# Refining a minibinder against elongation factor P

The target is bacterial elongation factor P: MQTVLPSEFKKGMVLVLDGAPHVIEELQVTGTAQTKHKIHARLRHLRTGRFLERTFTDTERVPVAEVQHRTVQYSYAQGDEYVFLDSETFEELVLTADQVGDRRVFLKENEEYKALFLDGKLLDIVLPPQVTLTITETAPPIRGGSDATWKPAVLETGLEIMVPLFLDKGERVRVDTATRKYVGKESEKK

The starting design is a 65-residue minibinder: SEEKIKELKELIRQYLLYLEEFLEMFIERMKKSKGIEDKEQIIDDFFDNSIDATKEYKKEMEKVL

The binder lays two helices across a patch of target strands and loops. Helix 1 meets the target loop around Asp147 and Thr149, along with Trp150 and Pro164. Helix 2 covers the target's Phe166 and reaches its basic residues Arg143, Arg174 and Lys185.

All structures and binding outcomes here are computed, and none is measured.

## 1. Tyr18→Gln

Following Tyr18→Gln, the target is predicted to be bound better than by the starting design, so this becomes the running best.

On helix 1, tyrosine hydrogen-bonds to the target backbone at Thr149 and Leu165 and touches Phe166. Glutamine gives these up but stays against target Thr149 and Pro164. Meanwhile, binder Phe22 settles onto target Pro164 and Phe166, and binder Asn49 gains a hydrogen bond to target Tyr182. Removing the ring may let other residues seat better.

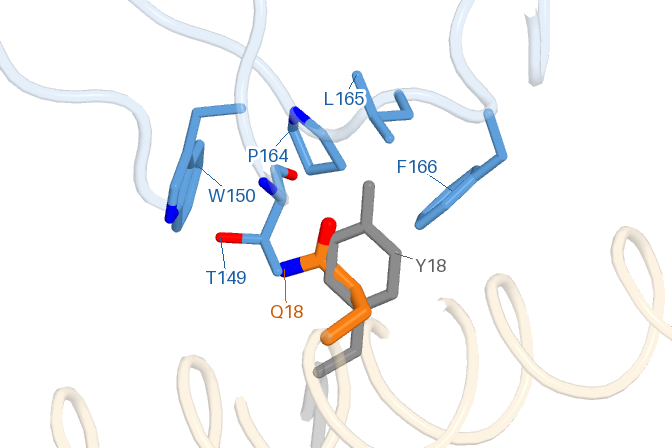
Tyr18→Gln, with the old side chain gray, the new one orange, and target residues including Thr149, Pro164 and Phe166 blue. The close-ups each come from a single predicted structure, whose polar contacts are dashed; the text goes by what most predictions agree on, which may be fewer bonds.

## 2. Arg13→Asn, Phe22→Val, Asn49→Tyr

Predicted binding strength with Arg13→Asn, Phe22→Val and Asn49→Tyr is far lower than for the running best.

No reliable bound arrangement emerges. The original residues supply a salt bridge to target Asp147 (from Arg13), a ring against target Trp150, Pro164 and Phe166 (from Phe22), and hydrogen bonds to target Tyr182 and Val183 (from Asn49). Losing any of these could matter.

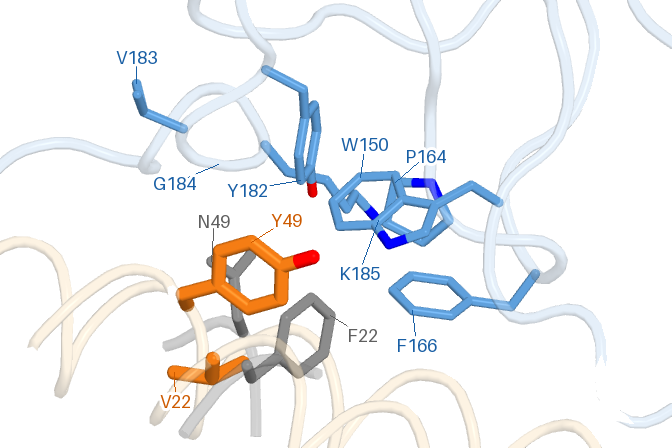
Asn49→Tyr and Phe22→Val, with target Trp150, Phe166, Tyr182 and Val183.

## 3. Glu10→His, Gln14→Leu, Gln18→Tyr

Together, Glu10→His, Gln14→Leu and Gln18→Tyr are modelled as a strongly affinity-reducing change.

Binder His10 gains a hydrogen bond to the target's Ser146 backbone, Leu14 only grazes that loop, and Tyr18 recovers its earlier contacts. These gains do not explain the decline, although its direction agrees with the earlier preference for glutamine over tyrosine.

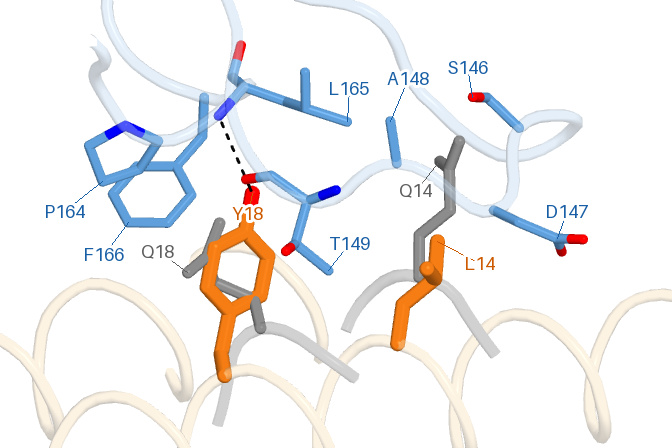
Gln18→Tyr and Gln14→Leu, with target Ser146, Thr149, Leu165 and Phe166.

## 4. Met25→Trp

For Met25→Trp, the computed verdict is destabilizing for binding.

Methionine on helix 1 rests against target Trp150, whereas tryptophan lies against target Tyr182 and Val183 instead. The rigid double ring is probably too bulky to sit where the flexible chain does.

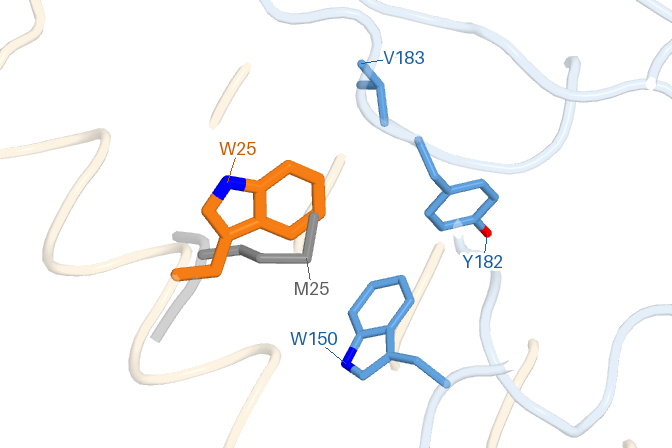
Met25→Trp, with target Trp150, Tyr182 and Val183.

## 5. Leu17→Gln

If Leu17→Gln goes ahead, the running best is expected to be matched as a binder.

Leucine on helix 1 only brushes target Thr149. Glutamine makes fuller contact without evident benefit, suggesting a tolerant position at the interface edge. The binder keeps Leu17.

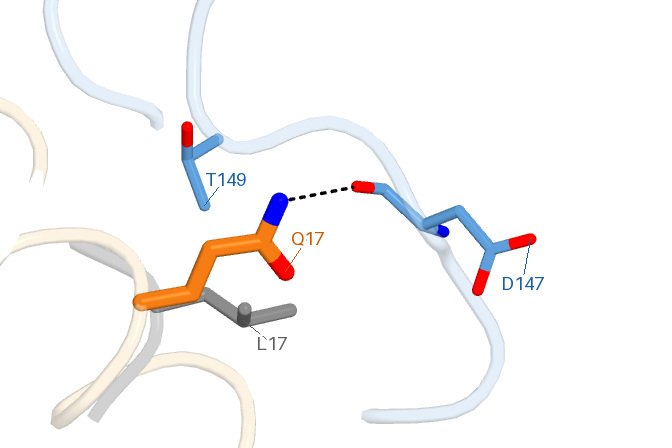
Leu17→Gln, with target Asp147 and Thr149.

## 6. Gln18→Met, Glu20→Lys, Glu56→Phe

Introduce Gln18→Met, Glu20→Lys and Glu56→Phe, and you get a predicted improvement in binding. All three carry forward.

Binder Met18 adds contact with target Trp150 and Phe166, while position 20 makes no lasting contact before or after. On helix 2, Phe56 keeps glutamate's contact with target Phe166 and also reaches Pro141. An aromatic ring plausibly suits that nonpolar surface better than a carboxylate, but this design cannot apportion the credit.

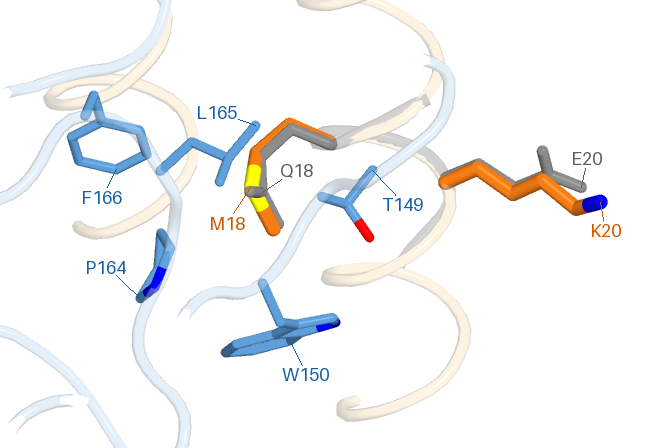
Gln18→Met and Glu20→Lys, with target Thr149, Trp150, Pro164 and Phe166.

## 7. Leu17→His, Asp52→Val, Phe56→Ile

Following Leu17→His, Asp52→Val and Phe56→Ile, the target is predicted to be bound far worse than by the running best.

Binder His17 leans on target Thr149. On helix 2, Val52 and Ile56 both retain target Phe166 but lose Lys185 and Pro141, respectively. Removing an acid beside a lysine and shortening a hydrophobic side chain could both contribute.

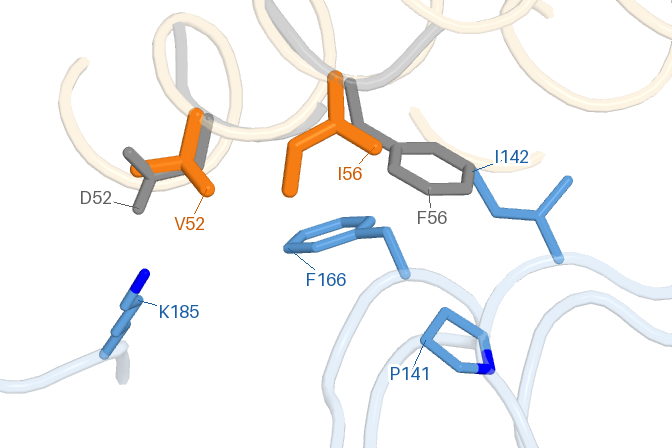
Phe56→Ile and Asp52→Val, with target Pro141, Phe166 and Lys185.

## 8. Phe56→Met

Modelled binding strength for Phe56→Met seems level with the running best.

Methionine stays on target Phe166 and exchanges Pro141 for Leu165. A long nonpolar chain can apparently stand in for the ring. The binder retains Phe56.

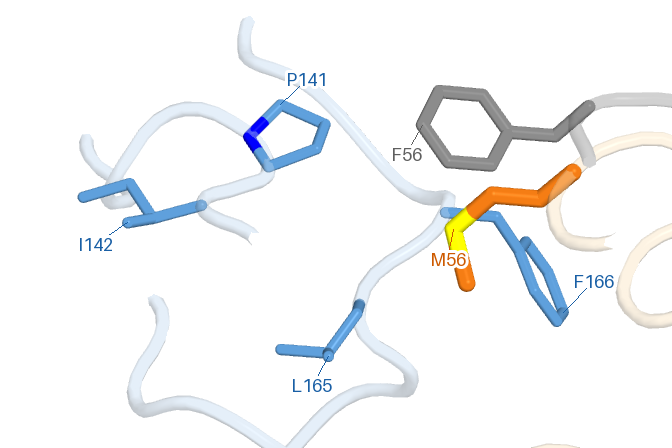
Phe56→Met, with target Pro141, Leu165 and Phe166.

## 9. Leu17→Met, Glu21→Lys, Arg29→Ala

The combination of Leu17→Met, Glu21→Lys and Arg29→Ala is predicted to be sharply affinity-reducing.

Binder Met17 contacts target Thr149, and Ala29 gives up only glancing contacts. Binder Lys21 still lies against target Trp150 but loses glutamate's hydrogen bond, as lysine cannot accept one from the indole NH. That loss is a plausible cause, though it is not tested alone.

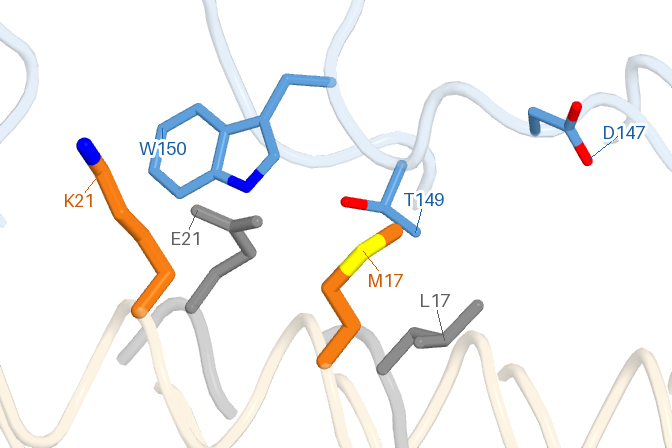
Glu21→Lys and Leu17→Met, with target Asp147, Thr149 and Trp150.

## 10. Gln41→Glu

The computed verdict on Gln41→Glu is neutral for binding.

Glutamine on helix 2 skims target Arg174, while glutamate hydrogen-bonds to target Gln130. Binder Asn49 also loses its packing against target Tyr182, so gain and loss may cancel. The replacement is not kept.

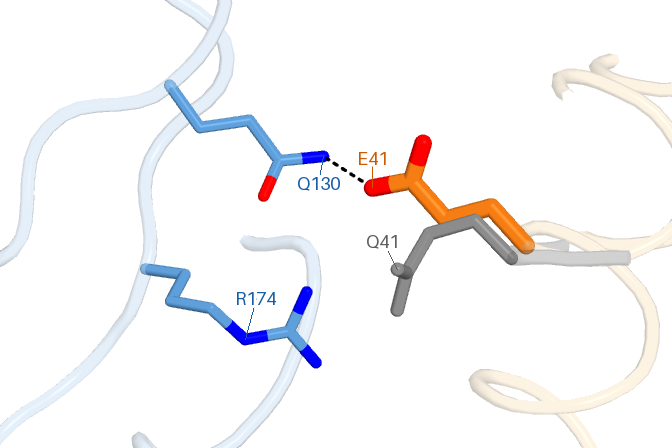
Gln41→Glu, with target Gln130 and Arg174.

## 11. Met18→Gln

If Met18→Gln goes ahead, the running best is predicted to be outperformed, and this design takes its place.

Glutamine keeps only target Thr149 from methionine's broader footprint. Nearby, binder Gln14 gains a hydrogen bond to target Arg143 and contact with Asp147, so the benefit may lie in how helix 1 meets that loop. The result also suggests that design 6 owes its gain to one or both of its other replacements.

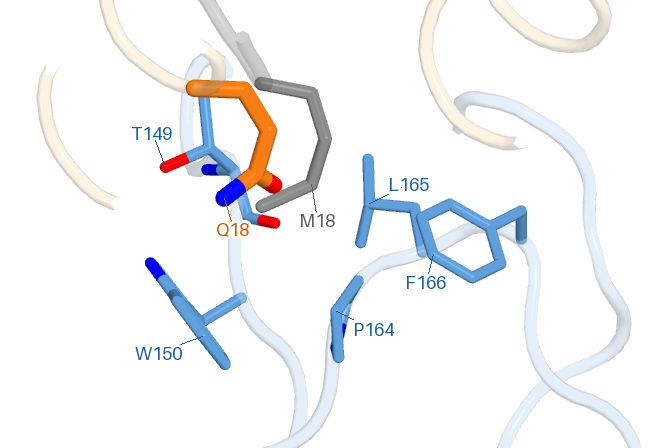
Met18→Gln, with target Thr149, Trp150, Pro164 and Phe166.

## 12. Met25→Gln

Introduce Met25→Gln and you get no appreciable shift in predicted binding.

Methionine's contacts with target Trp150 and Val183 give way to a hydrogen bond with the target's Tyr182 backbone. Alongside the tryptophan result, this suggests that a slim, flexible shape matters more here than polarity. Binder Met25 stays.

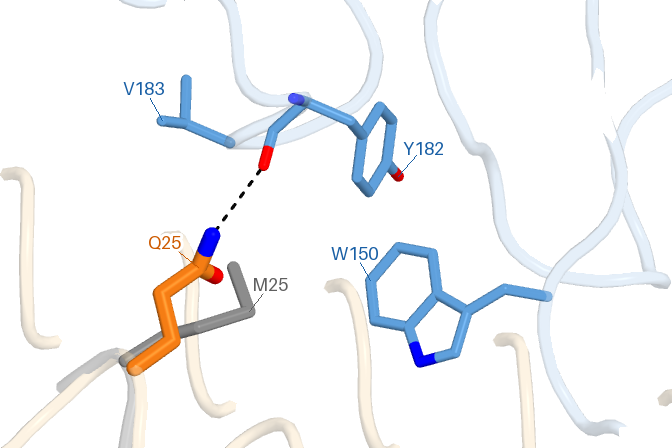
Met25→Gln, with target Trp150, Tyr182 and Val183.

## 13. Asp45→Ser, Asn49→Leu, Phe56→Arg

Following Asp45→Ser, Asn49→Leu and Phe56→Arg, the target is expected to be bound far worse than by the running best.

The binder cannot be placed with confidence, so only the old helix 2 contacts offer clues. Serine cannot keep the salt bridge to target Arg174, nor leucine the hydrogen bonds to target Tyr182 and Val183. Arginine would bring positive charge to a largely nonpolar patch beside target Arg143.

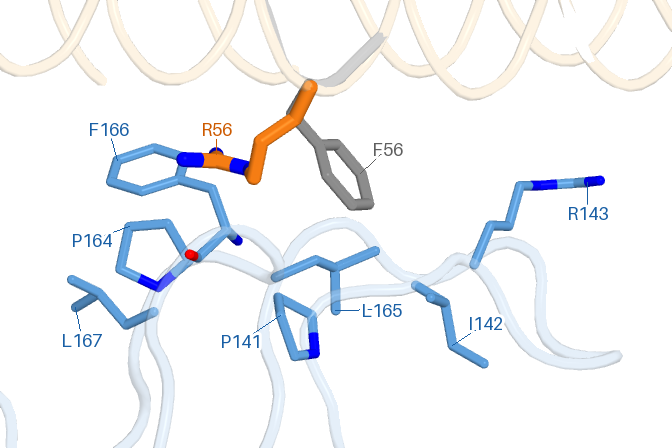
Phe56→Arg laid onto the earlier design's pose, with target Pro141, Arg143 and Phe166.

## 14. Gln14→Glu, Gln18→Leu, Glu21→Ile

Computed binding strength with Gln14→Glu, Gln18→Leu and Glu21→Ile is far lower than for the running best.

Binder Glu14 forms a salt bridge with target Arg143 but sits near the like-charged Asp147. Binder Leu18 adds nonpolar contact, while Ile21 loses the hydrogen bonds to target Thr149 and Trp150. The added packing apparently cannot offset the disturbed polar contacts.

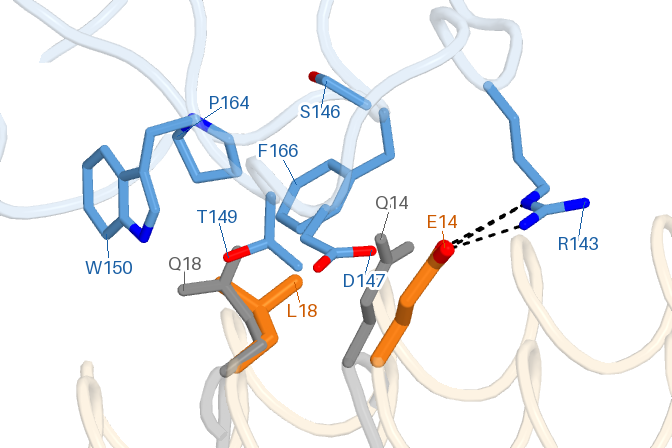
Gln14→Glu and Gln18→Leu, with target Arg143, Asp147, Thr149 and Trp150.

## 15. Phe56→Met

With Gln18 now in the binder, Phe56→Met is modelled as an affinity-neutral change.

Phenylalanine here spans target Pro141, Ile142, Arg143, Leu165 and Phe166. Methionine holds only Leu165 and Phe166, which may therefore be the part of the patch that matters most. The running best is unchanged.

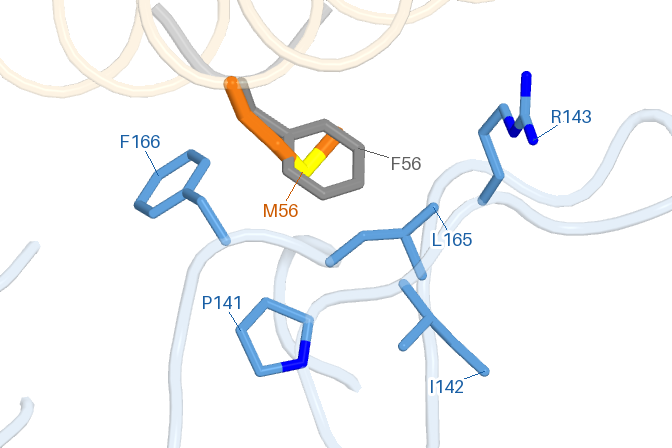
Phe56→Met, with target Pro141, Ile142, Arg143, Leu165 and Phe166.

## 16. Gln14→Arg, Gln18→Leu, Phe22→Leu

For Gln14→Arg, Gln18→Leu and Phe22→Leu, the predicted verdict is strongly destabilizing for binding.

The binder shifts on the target. Its Arg14 pairs with target Glu137 and Glu160, its Leu18 moves to target Ile142, Lys151 and Pro152, and its Leu22 has no lasting partner. New salt bridges seem a poor exchange for the hold that binder Phe22 and Met25 have around target Trp150.

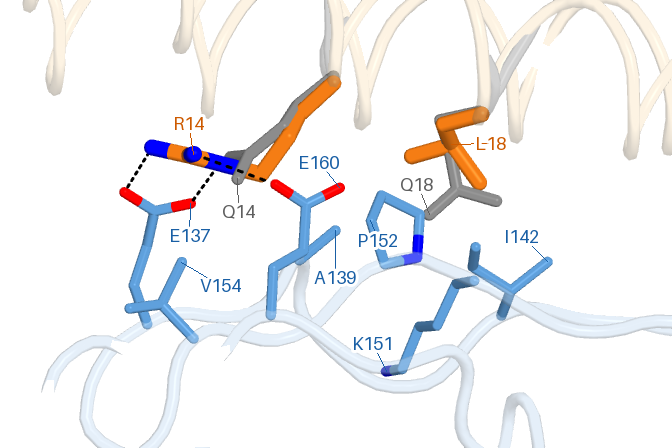
Gln14→Arg and Gln18→Leu, with the old binder laid onto the new pose and target Glu137, Pro152 and Glu160 shown.

## 17. Arg29→Asn

If Arg29→Asn goes ahead, the running best is expected to be matched.

Arginine on helix 1 sits near the target's positively charged Arg174, while asparagine makes no persistent contact. Any repulsion relieved is probably small, and the binder keeps Arg29.

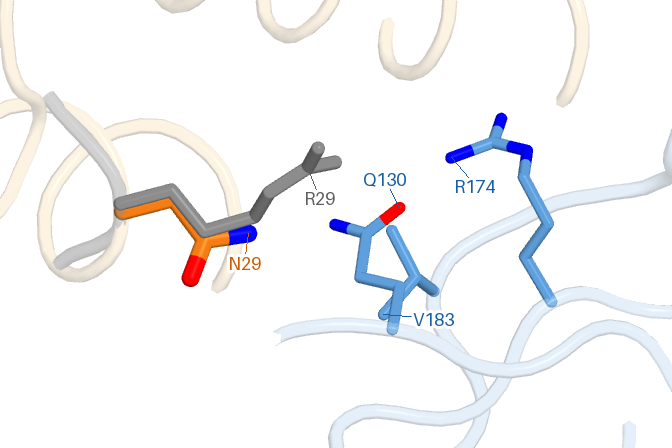
Arg29→Asn, with target Gln130, Arg174 and Val183.

## The resulting binder

Design 11 is the best overall and is predicted to bind far better than the start, with a confidently modelled interface. It carries Tyr18→Gln, Glu20→Lys and Glu56→Phe.

Its sequence is: SEEKIKELKELIRQYLLQLKEFLEMFIERMKKSKGIEDKEQIIDDFFDNSIDATKFYKKEMEKVL

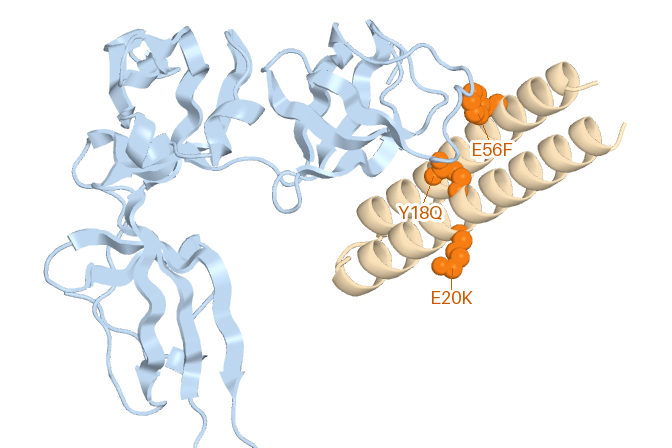
The final complex, with the target pale blue, the binder pale orange, and side chains that differ from the start as orange spheres.

## What this target wants from a binder

The predictions favor a nonpolar center bordered by matched polar contacts. Binder Phe22 covers target Trp150, Pro164 and Phe166, while phenylalanine or methionine at binder position 56 covers target Leu165 and Phe166. At binder position 18, glutamine is favored over tyrosine and methionine despite touching less of the target. Position 25 accepts flexible methionine or glutamine, but bulky tryptophan fares worse.

Around that center, the favored design pairs binder Gln14 with target Arg143 and Asp147, binder Glu21 with target Thr149 and Trp150, and binder Asn49 with target Tyr182 and Val183. The binder's Asp45 and Asp52 complement the target's Arg174 and Lys185. These binder residues, like Phe22, are replaced only in combinations, so their individual importance is inferred. Single replacements at binder positions 17, 29 and 41 make little predicted difference.

The predictions argue against combinations that shrink binder Phe22, reverse the charge of Glu21, or trade the polar border for hydrophobic side chains, even when new contacts appear in return.